How a small helical protein might hold a greasy, basic patch on a response regulator

What does it take to grip a surface that mixes greasy side chains with positively charged ones? A binder needs nonpolar groups for the first and acids for the second, and each must land in the right place. That is the problem posed by this patch on a response regulator transcription factor from Myxococcia, one of a family of bacterial signalling proteins. Every structure and every outcome below is computed from models and interface scores; none has been measured in the laboratory.

The target has this sequence: MIARVLVIDDDEYIRRALARSLTHAGFEVTTATGSTPAMELTHLFDLVVCDYNLGSDANGADVVRHFKAQYAGHIYCAVLSGEDDPMTRNECLAAGADDVFVKPASPRELKQRLLAAALELRSVAA
The binder, a 65-residue minibinder, starts as: MSEKEKLFDELEEALEEASKEEFKKTLKKAKKAGYGKVLEAAYYMAGVFGNEELEEEVEELLKKL

Backbone model:
């Protein structure tokens, strides 16, 4: 197990596909259907991958803000966005996002960034 | 079972069988039907195959939506 990843997306197919892909890459994956279910989890995570649009009042930037505060910044957060615009990107970065991927997000690039983040987190903790 | 759900299941079955041929056939059906979320899910699944050509094919299909 490389690291613990929380995948947050309101679409069933996306959650299942991401979980399969990242599990295959060696991550321990937990999924959540939205911001509220994700924020109620009591498990410890190293990495968060969150869709920007979650079908509710809270978006991916709100989720990032929550986890960054809860972990005092010791968590990697990536947001996946269907919108290629500076306002969405800036909102996510201001919330503390480590990466913002514009969809369609390359599975190879996503895995590479998650692996790098996991290694960096272990390096700091050691 | 909806058509969208059937196509998603076919993609998962193709992945489990390691059949890129069946995966590509189902991709074309999902593209024709305009199921963007199924195609996006297929992009992540293509990464499990570890095949750059397949990943590029799915990416191109997504751009044409």
């Amino acid at each position: 197990m490389i690291a613990r990843v929380l995948v947050i997306d309101d679409d069933e197919y996306i959650r299942r596909a991401l979980a399969r892909s990242l599990t295959h890459a060696g991550f321990e994956v937990t999924t959540a259907t939205g911001s509220t279910p994700a924020m109620e989890l009591t498990h410890l995570f190293d990495l968060v991958v969150c869709d920007y649009n979650l079908g509710s009042d809270a978006n991916g930037a709100d989720v990032v803000r929550h986890f960054k505060a809860q972990y005092a910044g010791h968590i990697y957060c990536a947001v996946l966005s269907g919108e290629d615009d500076p306002m969405t990107r800036n909102e996510c970065l201001a919330a503390g996002a480590d990466d913002v991927f514009v969809k369609p997000a390359s599975p190879r690039e996503l895995k590479q960034r998650l692996l790098a983040a996991a290694l960096e987190l272990r390096s700091v903790a050691a | 079972m909806s058509e969208k759900e059937k196509l998603f299941d076919e993609l998962e079955e193709a992945l489990e069988e390691a059949s890129k041929e069946e995966f590509k056939k189902t991709l074309k059906k999902a593209k024709k039907a305009g199921y963007g979320k199924v195609l996006e899910a297929a992009y992540y699944m293509a990464g499990v195959f570890g095949n750059e050509e397949l990943e590029e094919e799915v990416e191109e299909l997504l751009k044409k939506l």

Where do the two meet? The target offers Y13, I14, A17 and L18, the basic R16, R20, R108 and K111, and a loop running from K103 through P104 to S106. In the starting model, the binder's helix 1 lays F8 on the target's Y13 and R16 and points acids at R16 and R20. Helix 3 brings Y43 to the loop, Y44 to I14, A17 and L18, and E40 to K103. Helix 4 sets E52 and E55 against R108. This design is the first incumbent, the running best against which each variant is compared.

Is the E12R/L15F/V48L variant a weaker or stronger partner for the target? Much weaker, by prediction, so the incumbent stays. On helix 1, E12 pairs with the target's R16 and R20, while R12 sits near R16 with the same charge, a likely source of repulsion. L15 rests on R20, but F15 finds no lasting contact. On helix 3, V48 touches S21 and H24; L48 reaches S21, L22, P107 and K111, and its backbone hydrogen-bonds to K111. The three changes come together, so the blame cannot be divided.

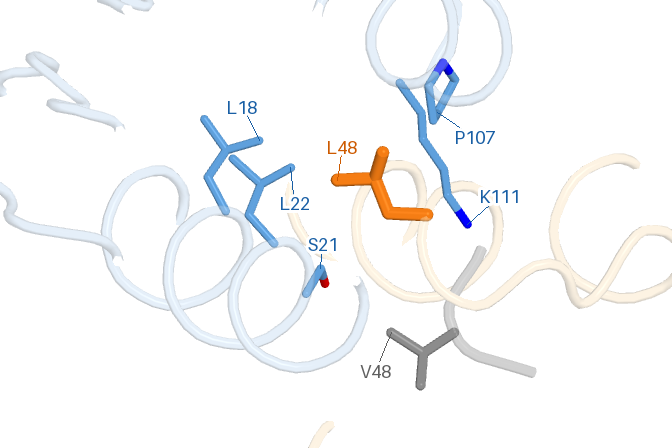
V48L with the old binder laid onto the new pose, near the target's L18, S21, L22, P107 and K111; old side chain gray, new one orange, target residues blue. The close-ups each come from a single predicted structure, whose polar contacts are dashed; the text follows the consensus of the predictions, so the two can differ.

Is V38R/V48P/E52S deleterious to binding of the target? Yes, strongly so, in the prediction, and the incumbent is kept. Before the changes, V38 on helix 3 only grazes the target's Y13, V48 covers S21 and H24, and E52 on helix 4 forms a salt bridge with R108. Afterwards the model gives no trustworthy placement, so no new contacts can be described. Proline fits poorly inside a helix, which may contribute, but the other two changes could matter as well.

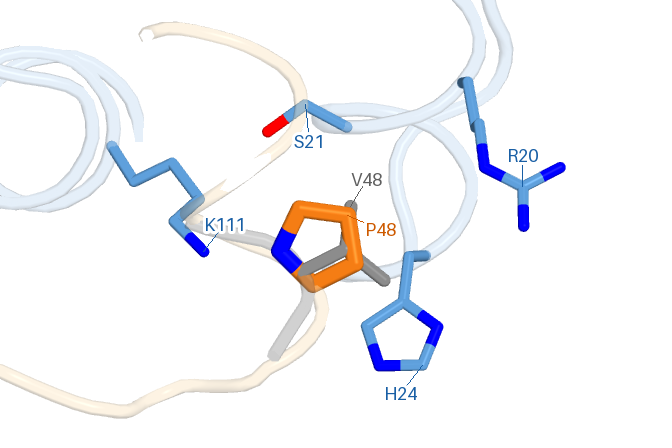
V48P beside the target's R20, S21, H24 and K111.

Could V48Q/L62I cost the binder some of its grip on the target? No, the predicted grip stays about as before, and the incumbent remains. On helix 3, V48 touches the target's S21 and H24, while Q48 leans on R20 and H24. On helix 4, I62 covers P104 just as L62 does. Isoleucine and leucine are alike in size and greasiness, which probably explains why that swap matters little here.

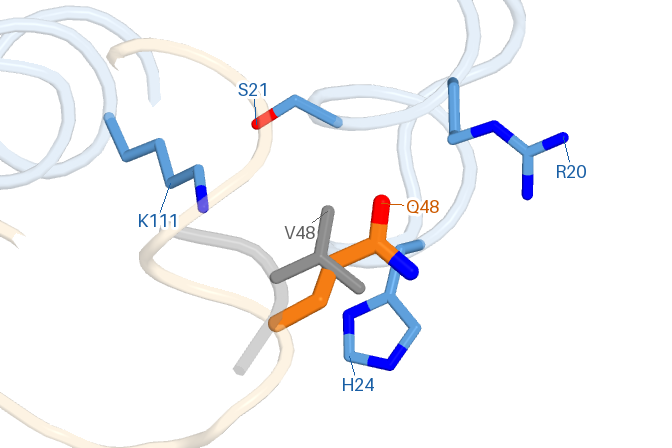
V48Q beside the target's R20, S21, H24 and K111.

Does F8Y/E16D/E55R give this binder better affinity for the target than the incumbent has? No, a far poorer affinity is predicted, and the incumbent stays. On helix 1, Y8 keeps F8's contact with the target's Y13 and R16 and adds a side-chain hydrogen bond to the backbone of A17. D16 keeps E16's salt bridge with R20. On helix 4, R55 still touches P107 but loses E55's salt bridge with R108. Putting a positive charge in this basic neighborhood is the likeliest fault, though the variant does not isolate it.

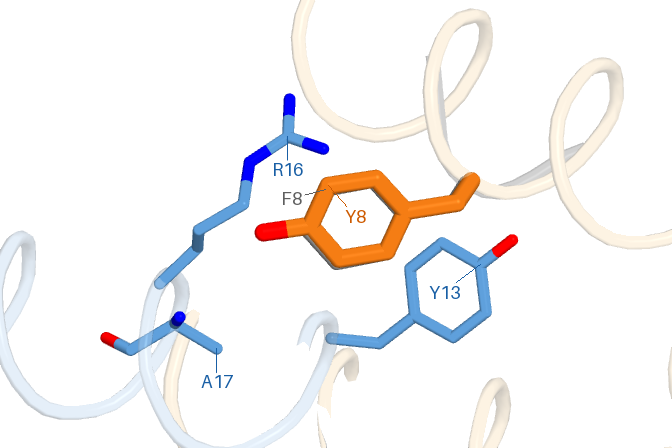
F8Y beside the target's Y13, R16 and A17.

Is K20I/V48I expected to be affinity-enhancing or affinity-reducing? Expected to be enhancing, and clearly so; this variant becomes the incumbent, with both changes carried forward. On helix 3, V48 covers the target's S21 and H24, and the larger I48 covers R20 as well. That extra nonpolar contact is a plausible reason for the gain. Residue 20 on helix 2 has no lasting contact with the target as lysine or as isoleucine, so any part it plays would be indirect.

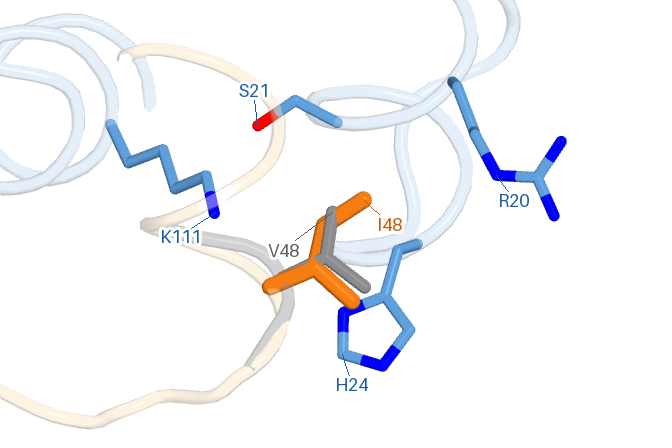
V48I beside the target's R20, S21, H24 and K111.

True or false: K37R/Y43W/G47D makes the binder a weaker binder of the target. True, it is predicted to be weaker, and the incumbent holds. All three residues lie on helix 3. R37 gains a salt bridge with the target's D11 where K37 only rests on D11 and I14. W43 keeps Y43's contacts with P104, A105, S106 and P107. D47 bonds to S21 and K111, where G47 merely grazes P107 and K111. Yet D9 loses its salt bridge with R16, and E40 loses its own with K103, losses that may outweigh the gains.

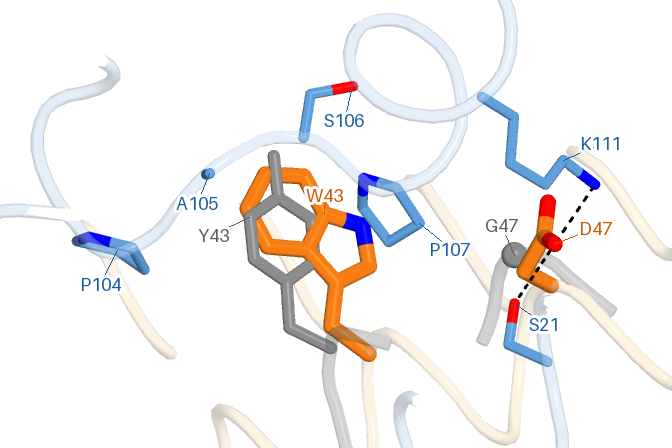
Y43W and G47D beside the target's S21, P104, A105, S106, P107 and K111.

Is the E5A/F8E/E40D variant a weaker or stronger partner for the target? Far weaker, according to the model, so the incumbent stands. On helix 1, E5 hydrogen-bonds to the target's Y13 through its backbone, and A5 makes no lasting contact. F8 lies on Y13 and R16; E8 touches only Y13, to which its backbone now bonds. On helix 3, E40 pairs with K103, while the shorter D40 just brushes I14 and P104. Trading an aromatic ring for a charge beside a tyrosine probably hurts, as may the lost K103 pairing.

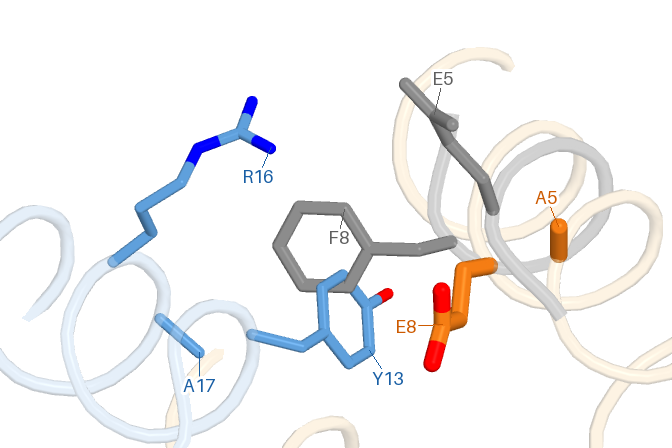
F8E and E5A beside the target's Y13, R16 and A17.

Is E55S/L62I deleterious to binding of the target? No, it is predicted to be neutral, and the incumbent stays. Both residues are on helix 4. E55 forms a salt bridge with the target's R108, and S55 makes no lasting contact at all. I62 covers P104 as L62 does. The model seems to place little value on this particular salt bridge, perhaps because E52 also pairs with R108.

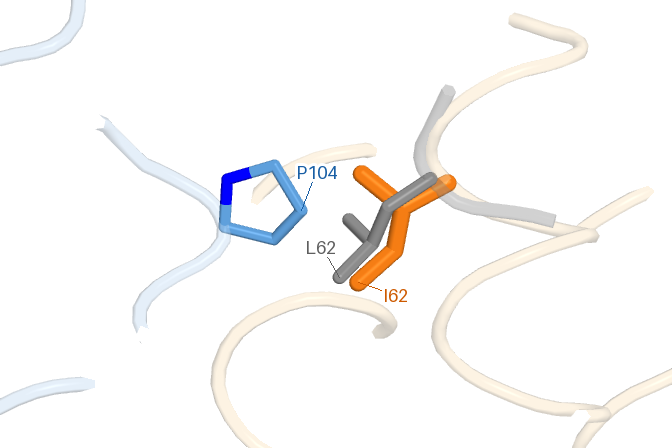
L62I beside the target's P104.

Could K4E/Y43L cost the binder some of its grip on the target? No, the grip is predicted to stay about the same, and the incumbent is kept. On helix 1, E4 rests on the target's Y13 as K4 does. On helix 3, Y43 spans P104, A105, S106 and P107, while the smaller L43 keeps only the two prolines. D9 also loses its salt bridge with R16. Contact with the prolines may be enough for a greasy residue here, though K4E could be masking a small cost.

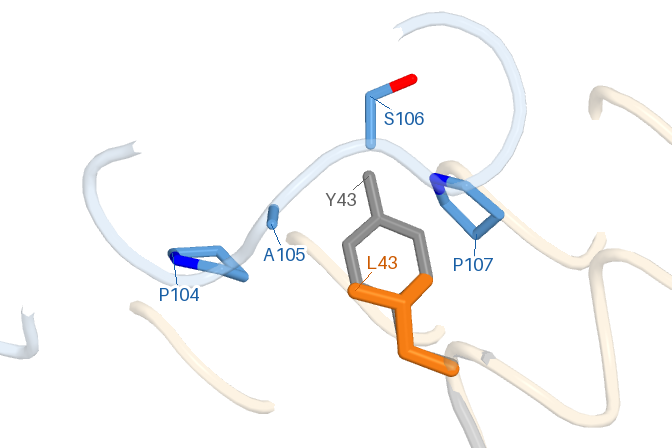
Y43L beside the target's P104, A105, S106 and P107.

Does E12A/Y43L/E55Y give this binder better affinity for the target than the incumbent has? No, poorer affinity is predicted, and the incumbent remains. On helix 1, E12 has salt bridges with the target's R16 and R20; A12 only touches R20. On helix 3, L43 keeps P104 alone from Y43's contacts. On helix 4, Y55 gives up the salt bridge with R108, but rests on P107 and bonds to the backbone of A105. E40 also loses its salt bridge with K103. The loss of acidic pairing is a reasonable suspect, shared among several residues.

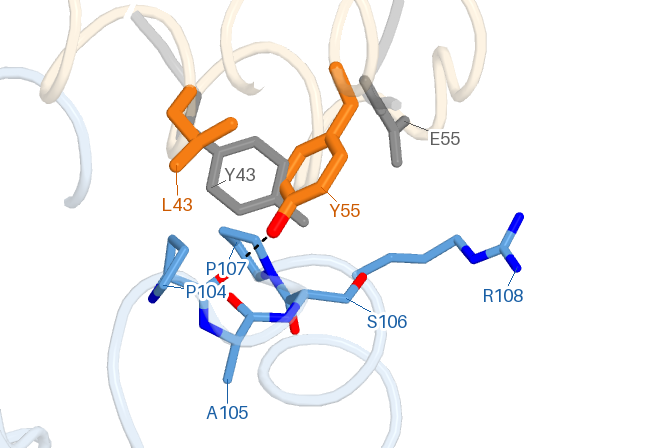
Y43L and E55Y beside the target's P104, A105, S106, P107 and R108.

Is E16Q/E40D/E59G expected to be affinity-enhancing or affinity-reducing? Expected to be strongly reducing, so the incumbent stays. On helix 1, Q16 replaces E16's salt bridge to the target's R20 with an uncharged hydrogen bond. On helix 3, E40 covers I14 and K103 and pairs with the latter, while D40 only grazes I14. On helix 4, residue 59 skims P104 as glutamate or glycine. Weaker pairing with two basic residues probably contributes, and glycine may also loosen its helix.

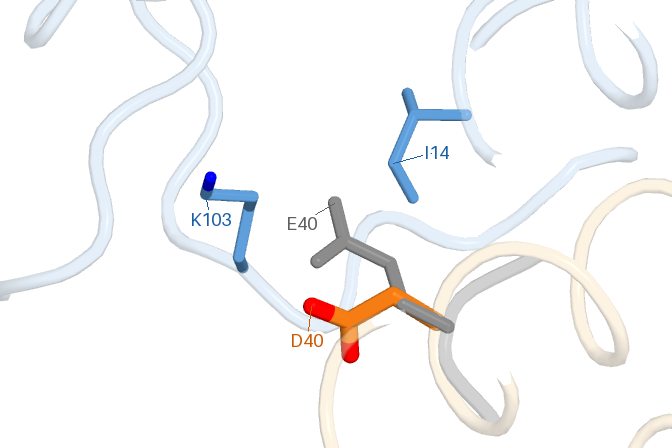
E40D beside the target's I14 and K103.

True or false: K37T/A41V/E52Y makes the binder a weaker binder of the target. True, it is predicted to become much weaker, and the incumbent holds. On helix 3, K37 lies on the target's D11 and I14, and T37 keeps only I14. V41 extends A41's contact with Y13 to I14 and A17. On helix 4, Y52 rests on R108 without E52's salt bridge. Helix 1 suffers too: K4 leaves Y13, and F8 and D9 leave R16. The larger V41 may crowd that helix, but this remains a guess.

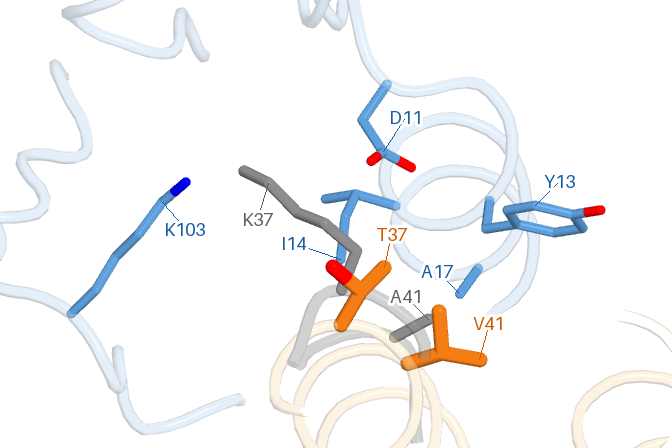
A41V and K37T beside the target's D11, Y13, I14, A17 and K103.

Is the K37Q/E55D variant a weaker or stronger partner for the target? Weaker, in the prediction, and the incumbent stays. On helix 3, K37 touches the target's D11 and I14; Q37 drops I14 but hydrogen-bonds to D11. On helix 4, D55 keeps E55's salt bridge with R108, while the neighboring E52 loses its own. Y43 also lets go of A105. These modest shifts do not fully explain the result.

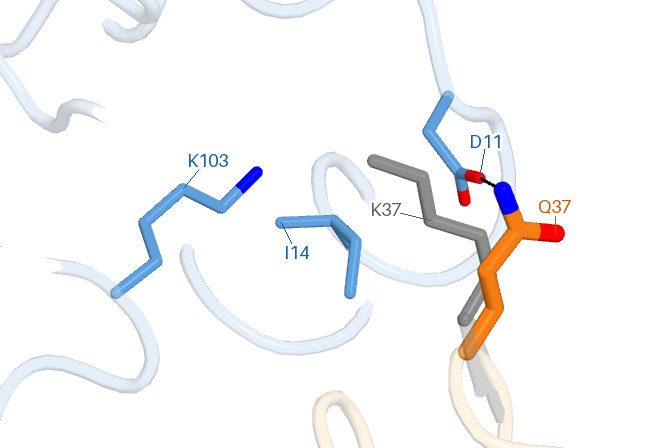
K37Q beside the target's D11, I14 and K103.

Is E16D/M45L/E59L deleterious to binding of the target? No; it is predicted to be clearly advantageous, and it becomes the incumbent with all three changes carried forward. On helix 1, D16 keeps E16's salt bridge with the target's R20. On helix 3, M45 touches A17, and L45 touches both A17 and R20. On helix 4, E59 only skims P104, while L59 settles against it. F8 also gains A17, and A41 gains I14. More nonpolar contact is the likely benefit, but the variant cannot say which change supplies it.

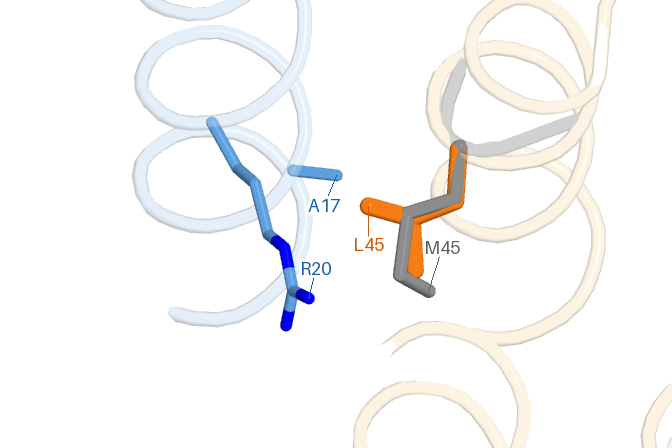
M45L beside the target's A17 and R20.

Could K4L/D9E/E40M cost the binder some of its grip on the target? Yes, the grip is predicted to loosen, and the incumbent stays. On helix 1, L4 still rests on the target's Y13, but E9 loses the salt bridge that D9 makes with R16. On helix 3, M40 lies on I14 and P104 and cannot pair with K103 as E40 does. E5 also loses its backbone hydrogen bond to Y13. Giving up acidic pairing for greasy contact looks like a poor trade here.

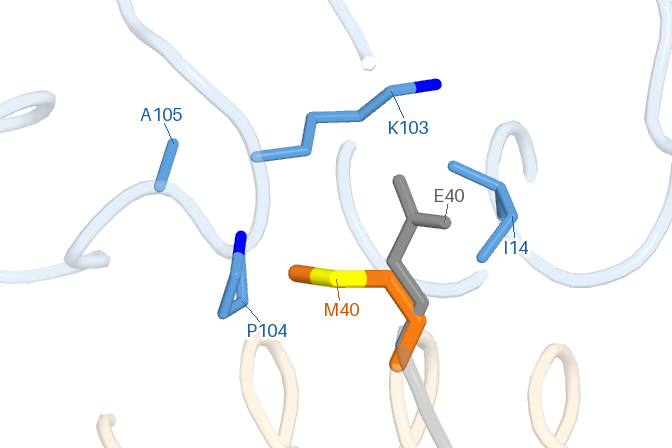
E40M beside the target's I14, K103, P104 and A105.

Does V38L/N51D give this binder better affinity for the target than the incumbent has? No, about equal affinity is predicted, and the incumbent is kept. On helix 3, V38 grazes the target's Y13, and the longer L38 rests on it properly. Residue 51, in a loop, has no lasting contact with the target before or after. The added contact with Y13 seems to bring little, and why it does not help is unclear.

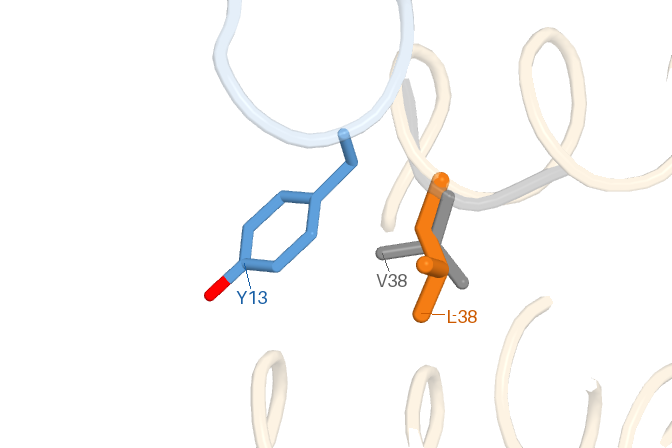
V38L beside the target's Y13.

Is F8Y/E52R expected to be affinity-enhancing or affinity-reducing? Expected to be neither, so the incumbent stays. On helix 1, F8 covers the target's Y13, R16 and A17; Y8 covers Y13 and R16 and bonds through its side chain to the backbone of A17. On helix 4, R52 still lies against R108, though the two now carry the same charge. Tyrosine keeps the aromatic ring, which probably explains why it is tolerated.

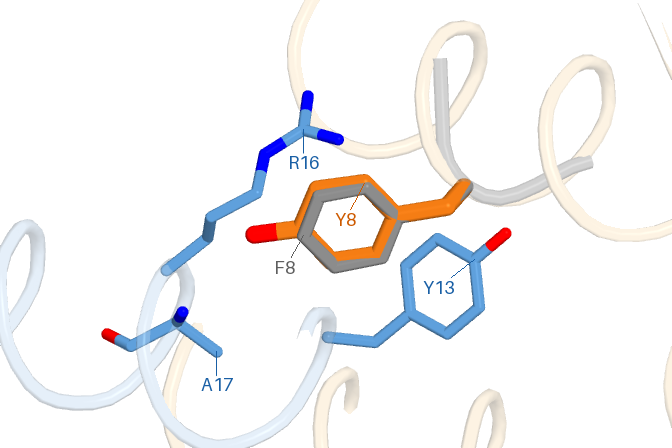
F8Y beside the target's Y13, R16 and A17.

True or false: L15F/L62I makes the binder a weaker binder of the target. True, it is predicted to become much weaker, and the incumbent holds. On helix 1, F15 rests on the target's R20, as L15 does. On helix 4, I62 covers P104, as L62 does. G47 loses its backbone hydrogen bond to K111. L62I is close to neutral in two earlier pairings, so suspicion falls on L15F, whose bulkier ring may fit badly, although the contacts at residue 15 do not show it.

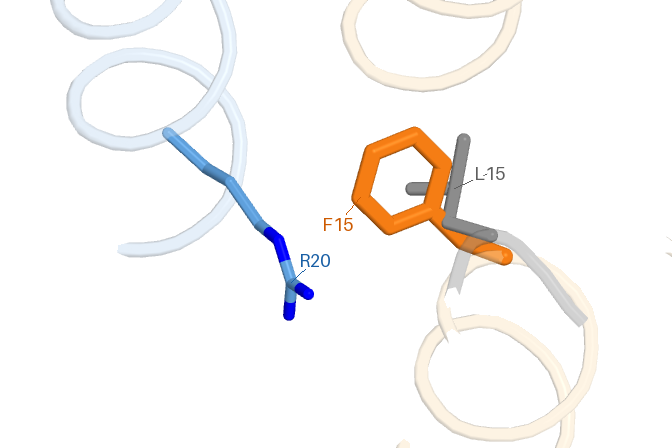
L15F beside the target's R20.

Which design ends up best? It is the last incumbent, the starting binder with K20I, V48I, E16D, M45L and E59L, predicted to be clearly better than the start: MSEKEKLFDELEEALDEASIEEFKKTLKKAKKAGYGKVLEAAYYLAGIFGNEELEEEVLELLKKL

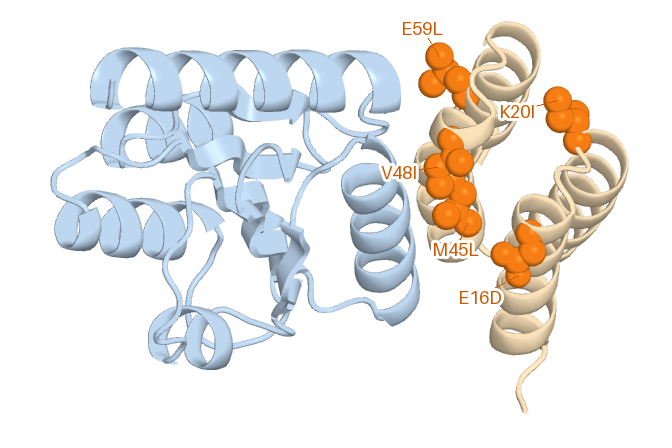
The whole final complex, target pale blue and binder pale orange, with the side chains that differ from the start shown as orange spheres.

What, then, does this target want from a binder? The predictions favor acids facing its basic residues. E40 is the clearest case: every variant that loses its salt bridge with the target's K103 is predicted to be weaker, and neither aspartate nor methionine replaces it well, though other changes are always present. E12 and an acid at residue 16 suit R16 and R20; aspartate at 16 is part of a winning set. Near R108 the demands are looser. Serine at 55 and arginine at 52 appear tolerated, but arginine at 55 appears in a much weaker variant.

Where should the greasy side chains go? The predictions favor an aromatic ring at residue 8 against Y13 and R16, isoleucine at 48 near R20, S21 and H24, and leucine at 45 and 59 against A17, R20 and P104. Either leucine or isoleucine serves at 62. Residue 43 wants a nonpolar surface for the loop prolines, and tyrosine remains the safe choice.

What is best avoided? Phenylalanine at 15, a charge at 8 and proline at 48 all appear in much weaker variants, as does arginine at 12. Replacing K37 has not helped in any combination either. Because most changes arrive in company, these are leanings of the model, to be checked one change at a time.